# Design review: a minibinder against a Vibrio DUF2799 domain-containing protein

The binder covered a largely helical surface of the Vibrio DUF2799 domain-containing protein, where aromatic and aliphatic side chains lay among charged and polar ones.

Target sequence: MNFRNWLSGIVISLLLLGCSASEQSLATQGDWYQIGYRDGIAGHQQRSYRVLHQLGAVQMADYDEGYDDGVTQYCNPDFAYQIGLSGQFYDGVCAGTPAGNQFRMEWQRGWEQYTNH

The starting design had 65 residues, forming two helices joined by a loop.

Starting sequence: SQQALQEMQKARIKMMMNVYKKMKKMAKKGKGLTKKEAKKFASRMQGIMEYFPEMFQQMQKKQQQ

Modelled complex:
Amino acid sequence: MNFRNWLSGIVISLLLLGCSASEQSLATQGDWYQIGYRDGIAGHQQRSYRVLHQLGAVQMADYDEGYDDGVTQYCNPDFAYQIGLSGQFYDGVCAGTPAGNQFRMEWQRGWEQYTNH
Amino acid sequence: SQQALQEMQKARIKMMMNVYKKMKKMAKKGKGLTKKEAKKFASRMQGIMEYFPEMFQQMQKKQQQ
């Protein structure tokens, strides 16, 4: 079996299922990596243990890993203009990264165009 | 607006393509994904698809008002 085809099948199946997984459902399943990843790709601030513990028995190492991966994906300046143009507010999560200043400037350029329409 | 929706779709496609490219590089190293790596990949793809559609829906409702 060609495993390149297997990987494509997994990706397509997940996309086709399109099932919405609530944050509470992910916490019940113990998928703290995905909870963190969702926070990161949305550009939200990293949540503390106290906040996350309200969802269940949090695994902070998995959450932090997912969050860091998500922020790494988010903090690409190539996405920043489009994020700002879409009207998403920037919470400053890329500050302190090498691309942080470029990301903020590109986001602001898109945001200014969004607010002028 | 229609332009804002198009830009969000472009951002989503770029993020999905980046994840796919990383998987392709892992496969080319001559070793398939472990079960743990495959689960991480699935979580990333599901997270991208789940989070961005909700954001589009909220933007659409605001613009229709």
């Amino acid at each position: 079996m060609n495993f390149r085809n297997w990987l494509s099948g997994i990706v397509i199946s997940l996309l086709l299922l399109g099932c919405s997984a609530s944050e509470q459902s992910l916490a019940t399943q113990g998928d703290w990596y995905q909870i963190g990843y969702r926070d990161g790709i949305a550009g939200h601030q990293q949540r503390s243990y106290r906040v996350l513990h309200q969802l269940g028995a949090v695994q902070m190492a998995d959450y932090d890993e997912g969050y860091d991966d998500g922020v790494t994906q988010y903090c690409n300046p190539d996405f920043a203009y489009q994020i700002g143009l879409s009207g998403q507010f920037y919470d400053g999560v890329c500050a302190g990264t090498p691309a942080g200043n470029q990301f903020r400037m590109e986001w602001q350029r898109g945001w200014e165009q969004y607010t002028n329409h | 607006s229609q332009q804002a929706l198009q830009e969000m779709q472009k951002a989503r496609i770029k993020m999905m393509m980046n994840v796919y490219k990383k998987m392709k590089k892992m496969a080319k190293k001559g070793k398939g994904l472990t079960k743990k790596e495959a689960k991480k990949f699935a979580s990333r793809m599901q997270g991208i698809m789940e989070y961005f559609p909700e954001m589009f829906q909220q933007m659409q409702k605001k613009q229709q008002q």

All structures and binding changes described here were predicted by a computational model, and none was observed experimentally. Each step applied one or two swaps to the parent sequence, the best binder found up to that point.

## The binder's C-terminal end and the middle of each helix

Step 1. Relative to the parent sequence, Lys62→Arg made the predicted interaction neither stronger nor weaker. Neither side chain held a steady target contact from this spot near the end of helix 2. Elsewhere, binder Ala27 lost touch with target Phe3, and binder Ile48 with target Ile41, at no evident cost. Lysine stayed.

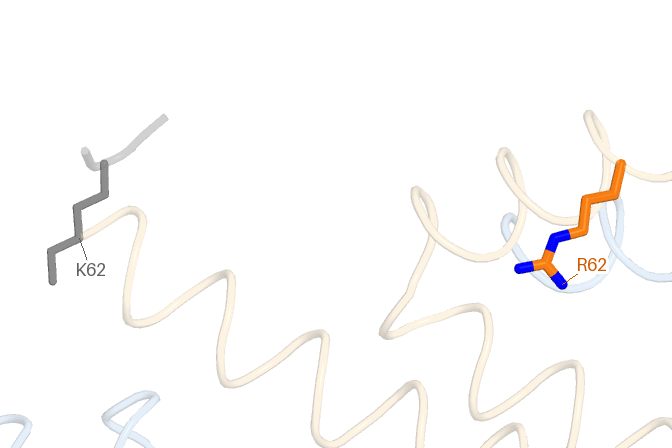
Lys62→Arg, with the old binder laid onto the new pose, the old side chain gray and the new one orange; target residues, otherwise blue, are too distant to appear. Throughout, dashed lines are the polar contacts of just the one model drawn; the discussion ignores those that don't recur across predictions.

Step 2. Ala11→Met with Gly32→Lys greatly improved predicted binding. On helix 1, alanine had only grazed target Gln82, whereas methionine lay against target Phe79, Gln82 and Ile83. In the loop, glycine had brushed target Phe3, and lysine found no steady partner. The pose shifted, and some contacts lapsed, including that of binder Met8 with target Ser86.

A long, flexible, nonpolar side chain reaching a hydrophobic patch was the likeliest explanation, but neither swap was tested alone. Both were carried forward.

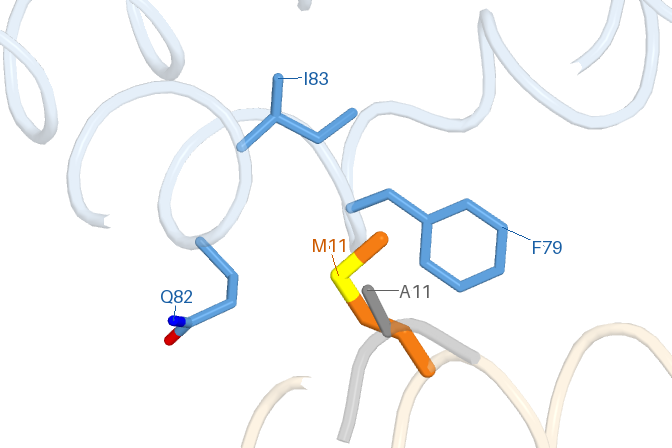
Ala11→Met beside target Phe79, Gln82 and Ile83.

Step 3. Gly47→Ala in the binder was expected to raise affinity. Glycine, midway along helix 2, had made only glancing contact with target Gln34, Tyr37, Arg38 and Ile41. Alanine settled against Gln34, Tyr37 and Arg38. Nearby, binder Arg44, Gln46 and Ile48 gained packing with target Tyr33, Gln34 and Tyr37 respectively, though losses included the hydrogen bond from binder Glu50 to target Ser20. The added methyl probably filled a small gap, and alanine also favors a helix more than glycine does. The swap was kept.

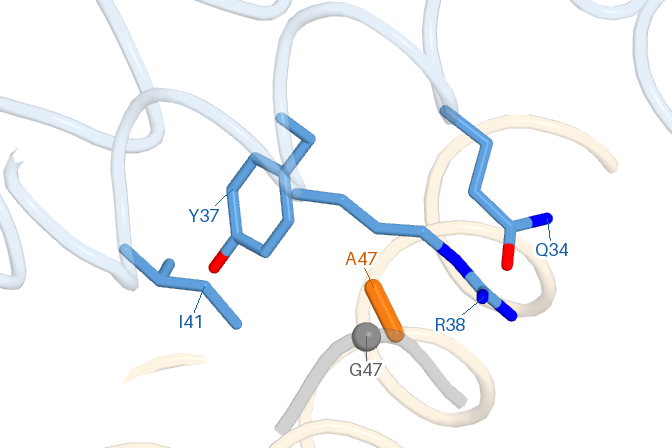
Gly47→Ala among target Gln34, Tyr37, Arg38 and Ile41.

## The edge near target Gln88 and Tyr114

Step 4. Computed affinity after Ile13→Gln and Phe52→His stood level with that of the parent sequence. Binder position 13 had no steady target contact in either form. Nor had Phe52, and the histidine merely skimmed target Gln88. Neither swap was retained.

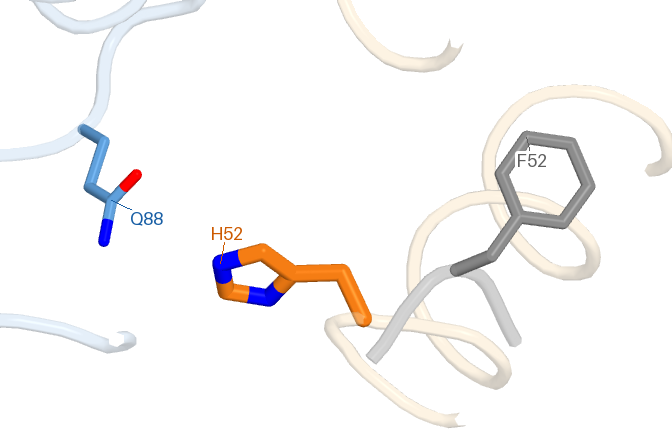
Phe52→His near target Gln88, with the old binder laid onto the new pose.

Step 5. Lys62→Arg, tried on the updated parent sequence, rendered the binder neither more nor less potent in the model. Both residues only just reached target Tyr114, so exchanging one long cation for another apparently offered little. The parent sequence stood.

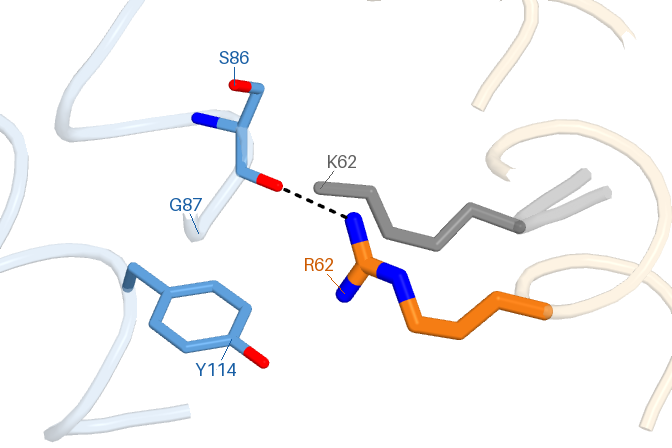
Lys62→Arg near target Ser86, Gly87 and Tyr114.

## The patches around target Phe79 and Asp31

Step 6. Relative to the parent sequence, Lys14→Leu made the predicted interaction weaker. Both side chains rested on target Phe79 from helix 1, but the pose shifted. Binder Tyr51 and Pro53 picked up contacts with target Gln88, and binder Met55 with target Tyr114, so the contacts did not explain the decline. Lysine's slender chain and solvent-friendly tip may have suited this spot better than branched leucine. The swap was dropped.

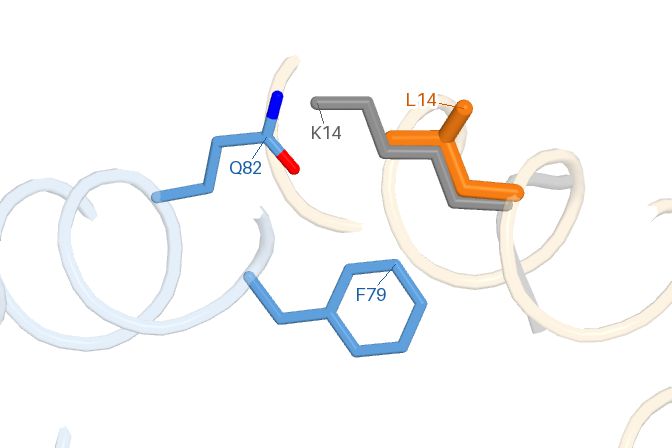
Lys14→Leu beside target Phe79 and Gln82, with the old binder laid onto the new pose.

Step 7. Ser43→Gly had no appreciable effect on predicted binding. The helix 2 serine had hydrogen-bonded to target Asp31 and leaned on target Gln34. Glycine kept only a faint touch on Gln34, which also lost its contacts with binder Gln46 and Ala47. New packing of binder Lys39 against target Asp31, and of binder Met59 against target Ser86, may have compensated. Serine stayed, although its hydrogen bond appeared dispensable.

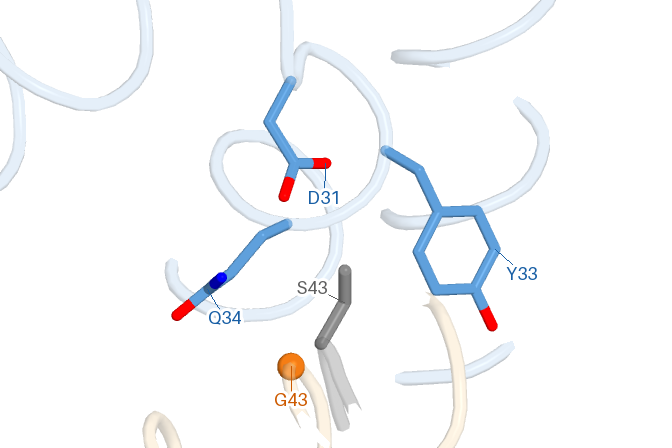
Ser43→Gly beside target Asp31, Tyr33 and Gln34.

Step 8. Met15→Tyr with Ser43→Phe was expected to lower affinity sharply. Binder Met15 had nestled among target Ile41, Gln73 and Phe79, with a backbone hydrogen bond to Gln73, while binder Ser43 had engaged target Asp31 and Gln34. The variant could not be placed reliably on the target, so its contacts were unknown. One or both rings may have been too bulky for these close-fitting sites, but their effects could not be separated. Both swaps were discarded.

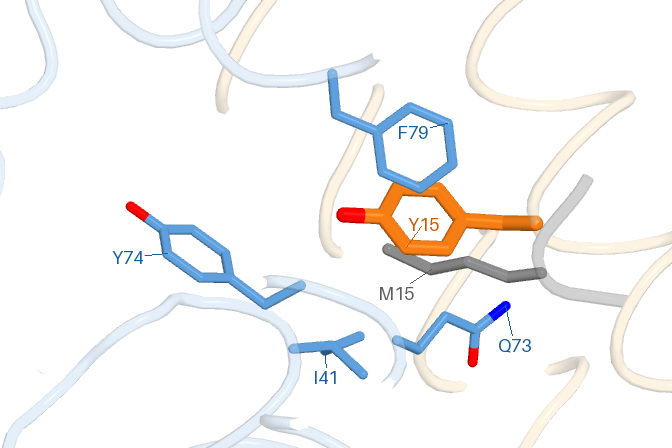
Met15→Tyr with target Ile41, Gln73, Tyr74 and Phe79.

## Helix 2 along target Tyr33, Tyr37 and Arg38

Step 9. Modelled affinity after Arg44→Met stood level with that of the parent sequence. Methionine preserved arginine's packing against target Tyr33 and Tyr37 but gave up its hydrogen bond to Tyr33. Binder Tyr51 meanwhile switched its hydrogen bond from the backbone of target Ile41 to target Gln88. Arginine's charged tip therefore seemed unnecessary, though the swap was not adopted.

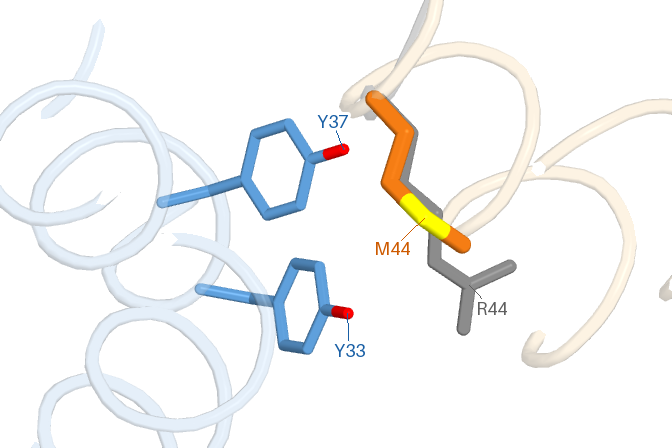
Arg44→Met beside target Tyr33 and Tyr37, with the old binder laid onto the new pose.

Step 10. Arg44→Ala with Glu50→Asp was predicted to render the binder more potent. Alanine let go of target Tyr33 but still met Tyr37. Aspartate maintained glutamate's salt bridge with target Arg38 and also lay against that side chain, which binder Ala47 no longer did. Elsewhere, binder Lys22 formed a salt bridge with target Asp69, binder Tyr51 hydrogen-bonded to target Gln88, and binder Met11 renewed its contact with target Gln82.

The shorter side chains may have let the helices seat more snugly while preserving the charge pair. Neither swap could be credited alone, and both entered the parent sequence.

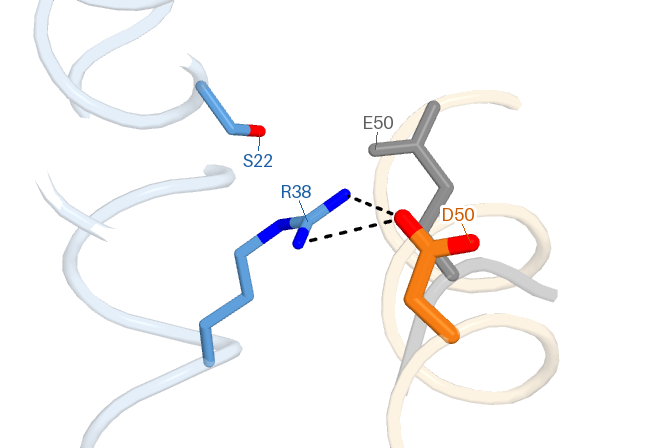
Glu50→Asp near target Ser22 and Arg38.

Step 11. Relative to the parent sequence, Pro53→Ala made the computed interaction stronger. Neither residue touched the target steadily, yet binder Met15 and Ile48 both gained contact with target Ile41. Proline lacks the amide hydrogen needed for helical hydrogen bonding, so replacing it plausibly made helix 2 more regular and improved the fit indirectly. Alanine was carried forward.

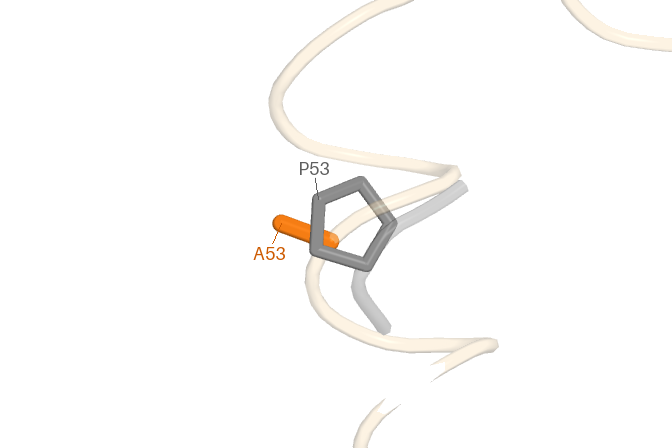
Pro53→Ala, with no target residue near enough to draw.

## The rim around target Ser86 and positions off the interface

Step 12. Met55→Arg with Lys61→Gln had essentially no effect on predicted binding. Arginine lay against target Gln88 as methionine had, presumably using its aliphatic stem. Binder position 61, further along helix 2, had no steady partner before or after. Neither swap was kept.

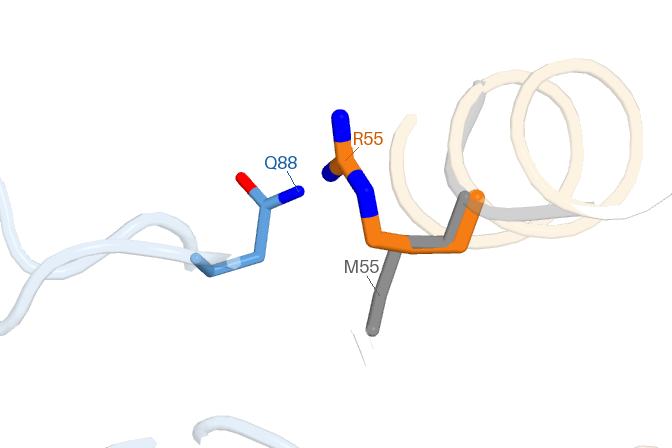
Met55→Arg beside target Gln88, with the old binder laid onto the new pose.

Step 13. Met17→Lys with Met55→Arg was expected to leave affinity intact. Binder position 17, on helix 1, stayed out of steady contact. This time arginine exchanged the packing against target Gln88 for hydrogen bonds to the backbone and side chain of target Ser86, while binder Asp50 lost its packing against target Arg38. Such hydrogen bonds compete with water and may have brought little net gain. The parent sequence was unchanged.

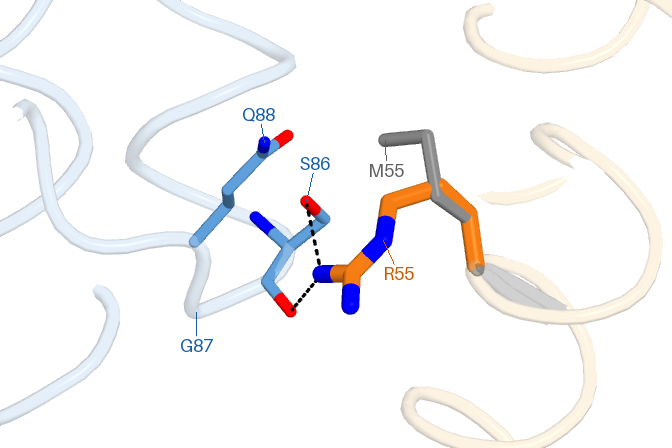
Met55→Arg near target Ser86, Gly87 and Gln88, with the old binder laid onto the new pose.

Step 14. Predicted affinity after Lys62→Arg and Gln63→Met roughly matched that of the parent sequence. Arginine retained lysine's contact with target Tyr114 and added a hydrogen bond to the backbone of target Ser86, while binder position 63 had no steady contact either way. Again an added polar contact at this rim came without evident benefit, and the swaps were set aside.

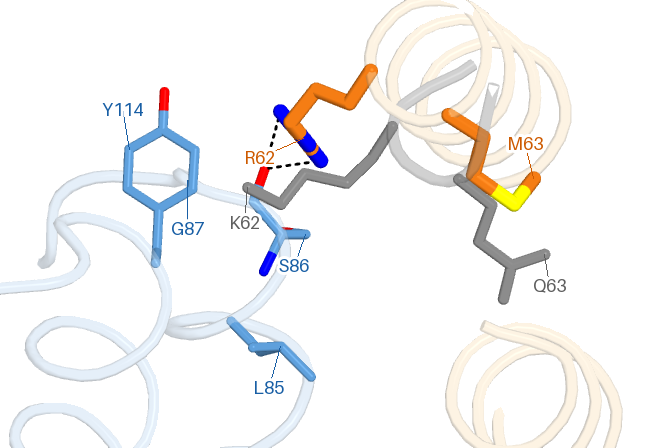
Lys62→Arg and Gln63→Met with target Leu85, Ser86, Gly87 and Tyr114.

Step 15. Glu37→Gln with Met45→Phe left the binder's modelled potency about where it was. Neither helix 2 position engaged the target steadily before or after, which probably explained why removing a charge and adding a ring mattered so little. Neither swap was adopted.

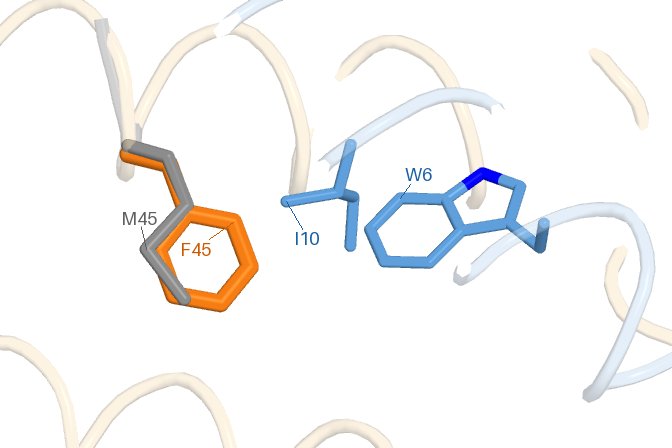
Met45→Phe with target Trp6 and Ile10, the old binder laid onto the new pose.

Step 16. Relative to the parent sequence, Ile13→Gln alone made the predicted interaction neither stronger nor weaker. As in step 4, neither side chain had a lasting target contact, suggesting that the position tolerated polar and nonpolar residues alike. Isoleucine stayed.

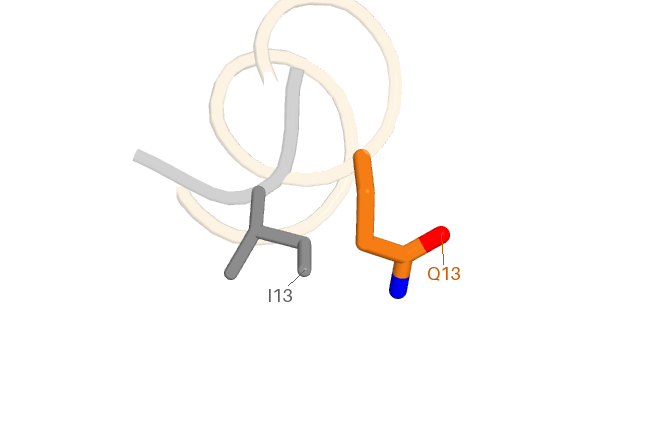
Ile13→Gln, with no target residue near enough to draw.

Step 17. Lys62→Arg alone had no notable effect on computed binding. Both side chains rested against target Tyr114, and the guanidinium group apparently offered that ring no advantage over lysine's amine. Lysine was retained.

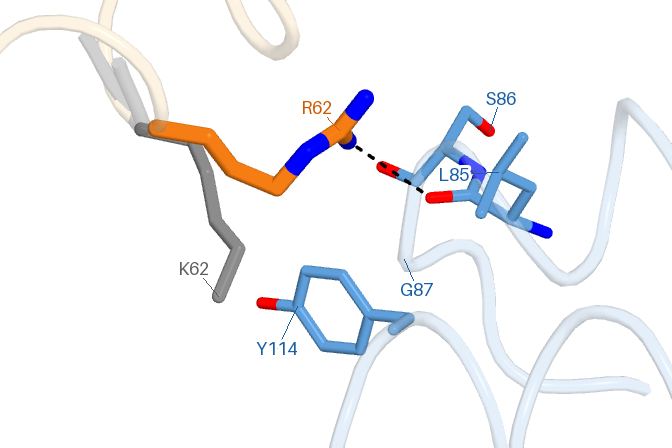
Lys62→Arg near target Leu85, Ser86, Gly87 and Tyr114.

## The whole interface

The best design emerged from step 11 and carried Ala11→Met, Gly32→Lys, Arg44→Ala, Gly47→Ala, Glu50→Asp and Pro53→Ala. It was predicted to bind far better than the starting design, with a confidently modelled interface.

Final sequence: SQQALQEMQKMRIKMMMNVYKKMKKMAKKGKKLTKKEAKKFASAMQAIMDYFAEMFQQMQKKQQQ

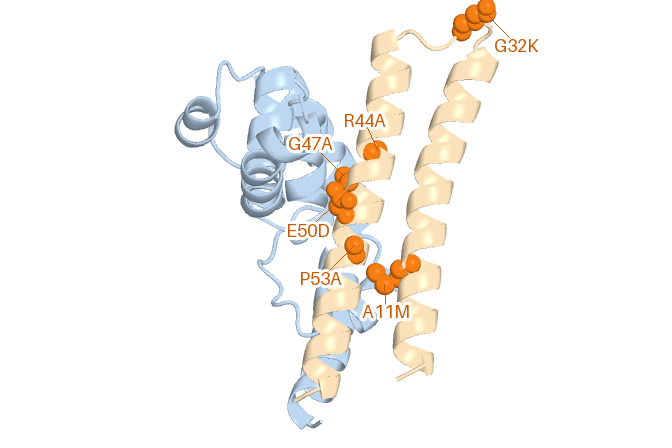
The final complex, with the target pale blue, the binder pale orange and side chains that differ from the start as orange spheres.

On helix 1, the predictions favored flexible nonpolar side chains: binder Met11 against target Phe79, Gln82 and Ile83, and binder Met15 against target Ile41, Gln73 and Phe79. Beside them, lysine was preferred to leucine at binder position 14.

On helix 2, they favored small residues facing target Tyr37, namely binder Ala44 and Ala47, with the larger Ile48 and Tyr51 covering target Ile41. Helix-friendly alanine was preferred to glycine at binder position 47 and to proline at 53. Salt bridges surrounded this core, pairing binder Lys22, Lys36, Lys40 and Asp50 with target Asp69, Asp62, Glu65 and Arg38 respectively. Of the retained swaps, only those at 47 and 53 were tested singly.

The predictions argued against placing aromatic rings at binder positions 15 and 43 together. They also showed little return from extra hydrogen bonds to target Ser86, or from swaps at the non-contacting binder positions 13, 17, 37, 45, 61 and 63. Overall, they favored close nonpolar packing on regular helices, ringed by complementary charges.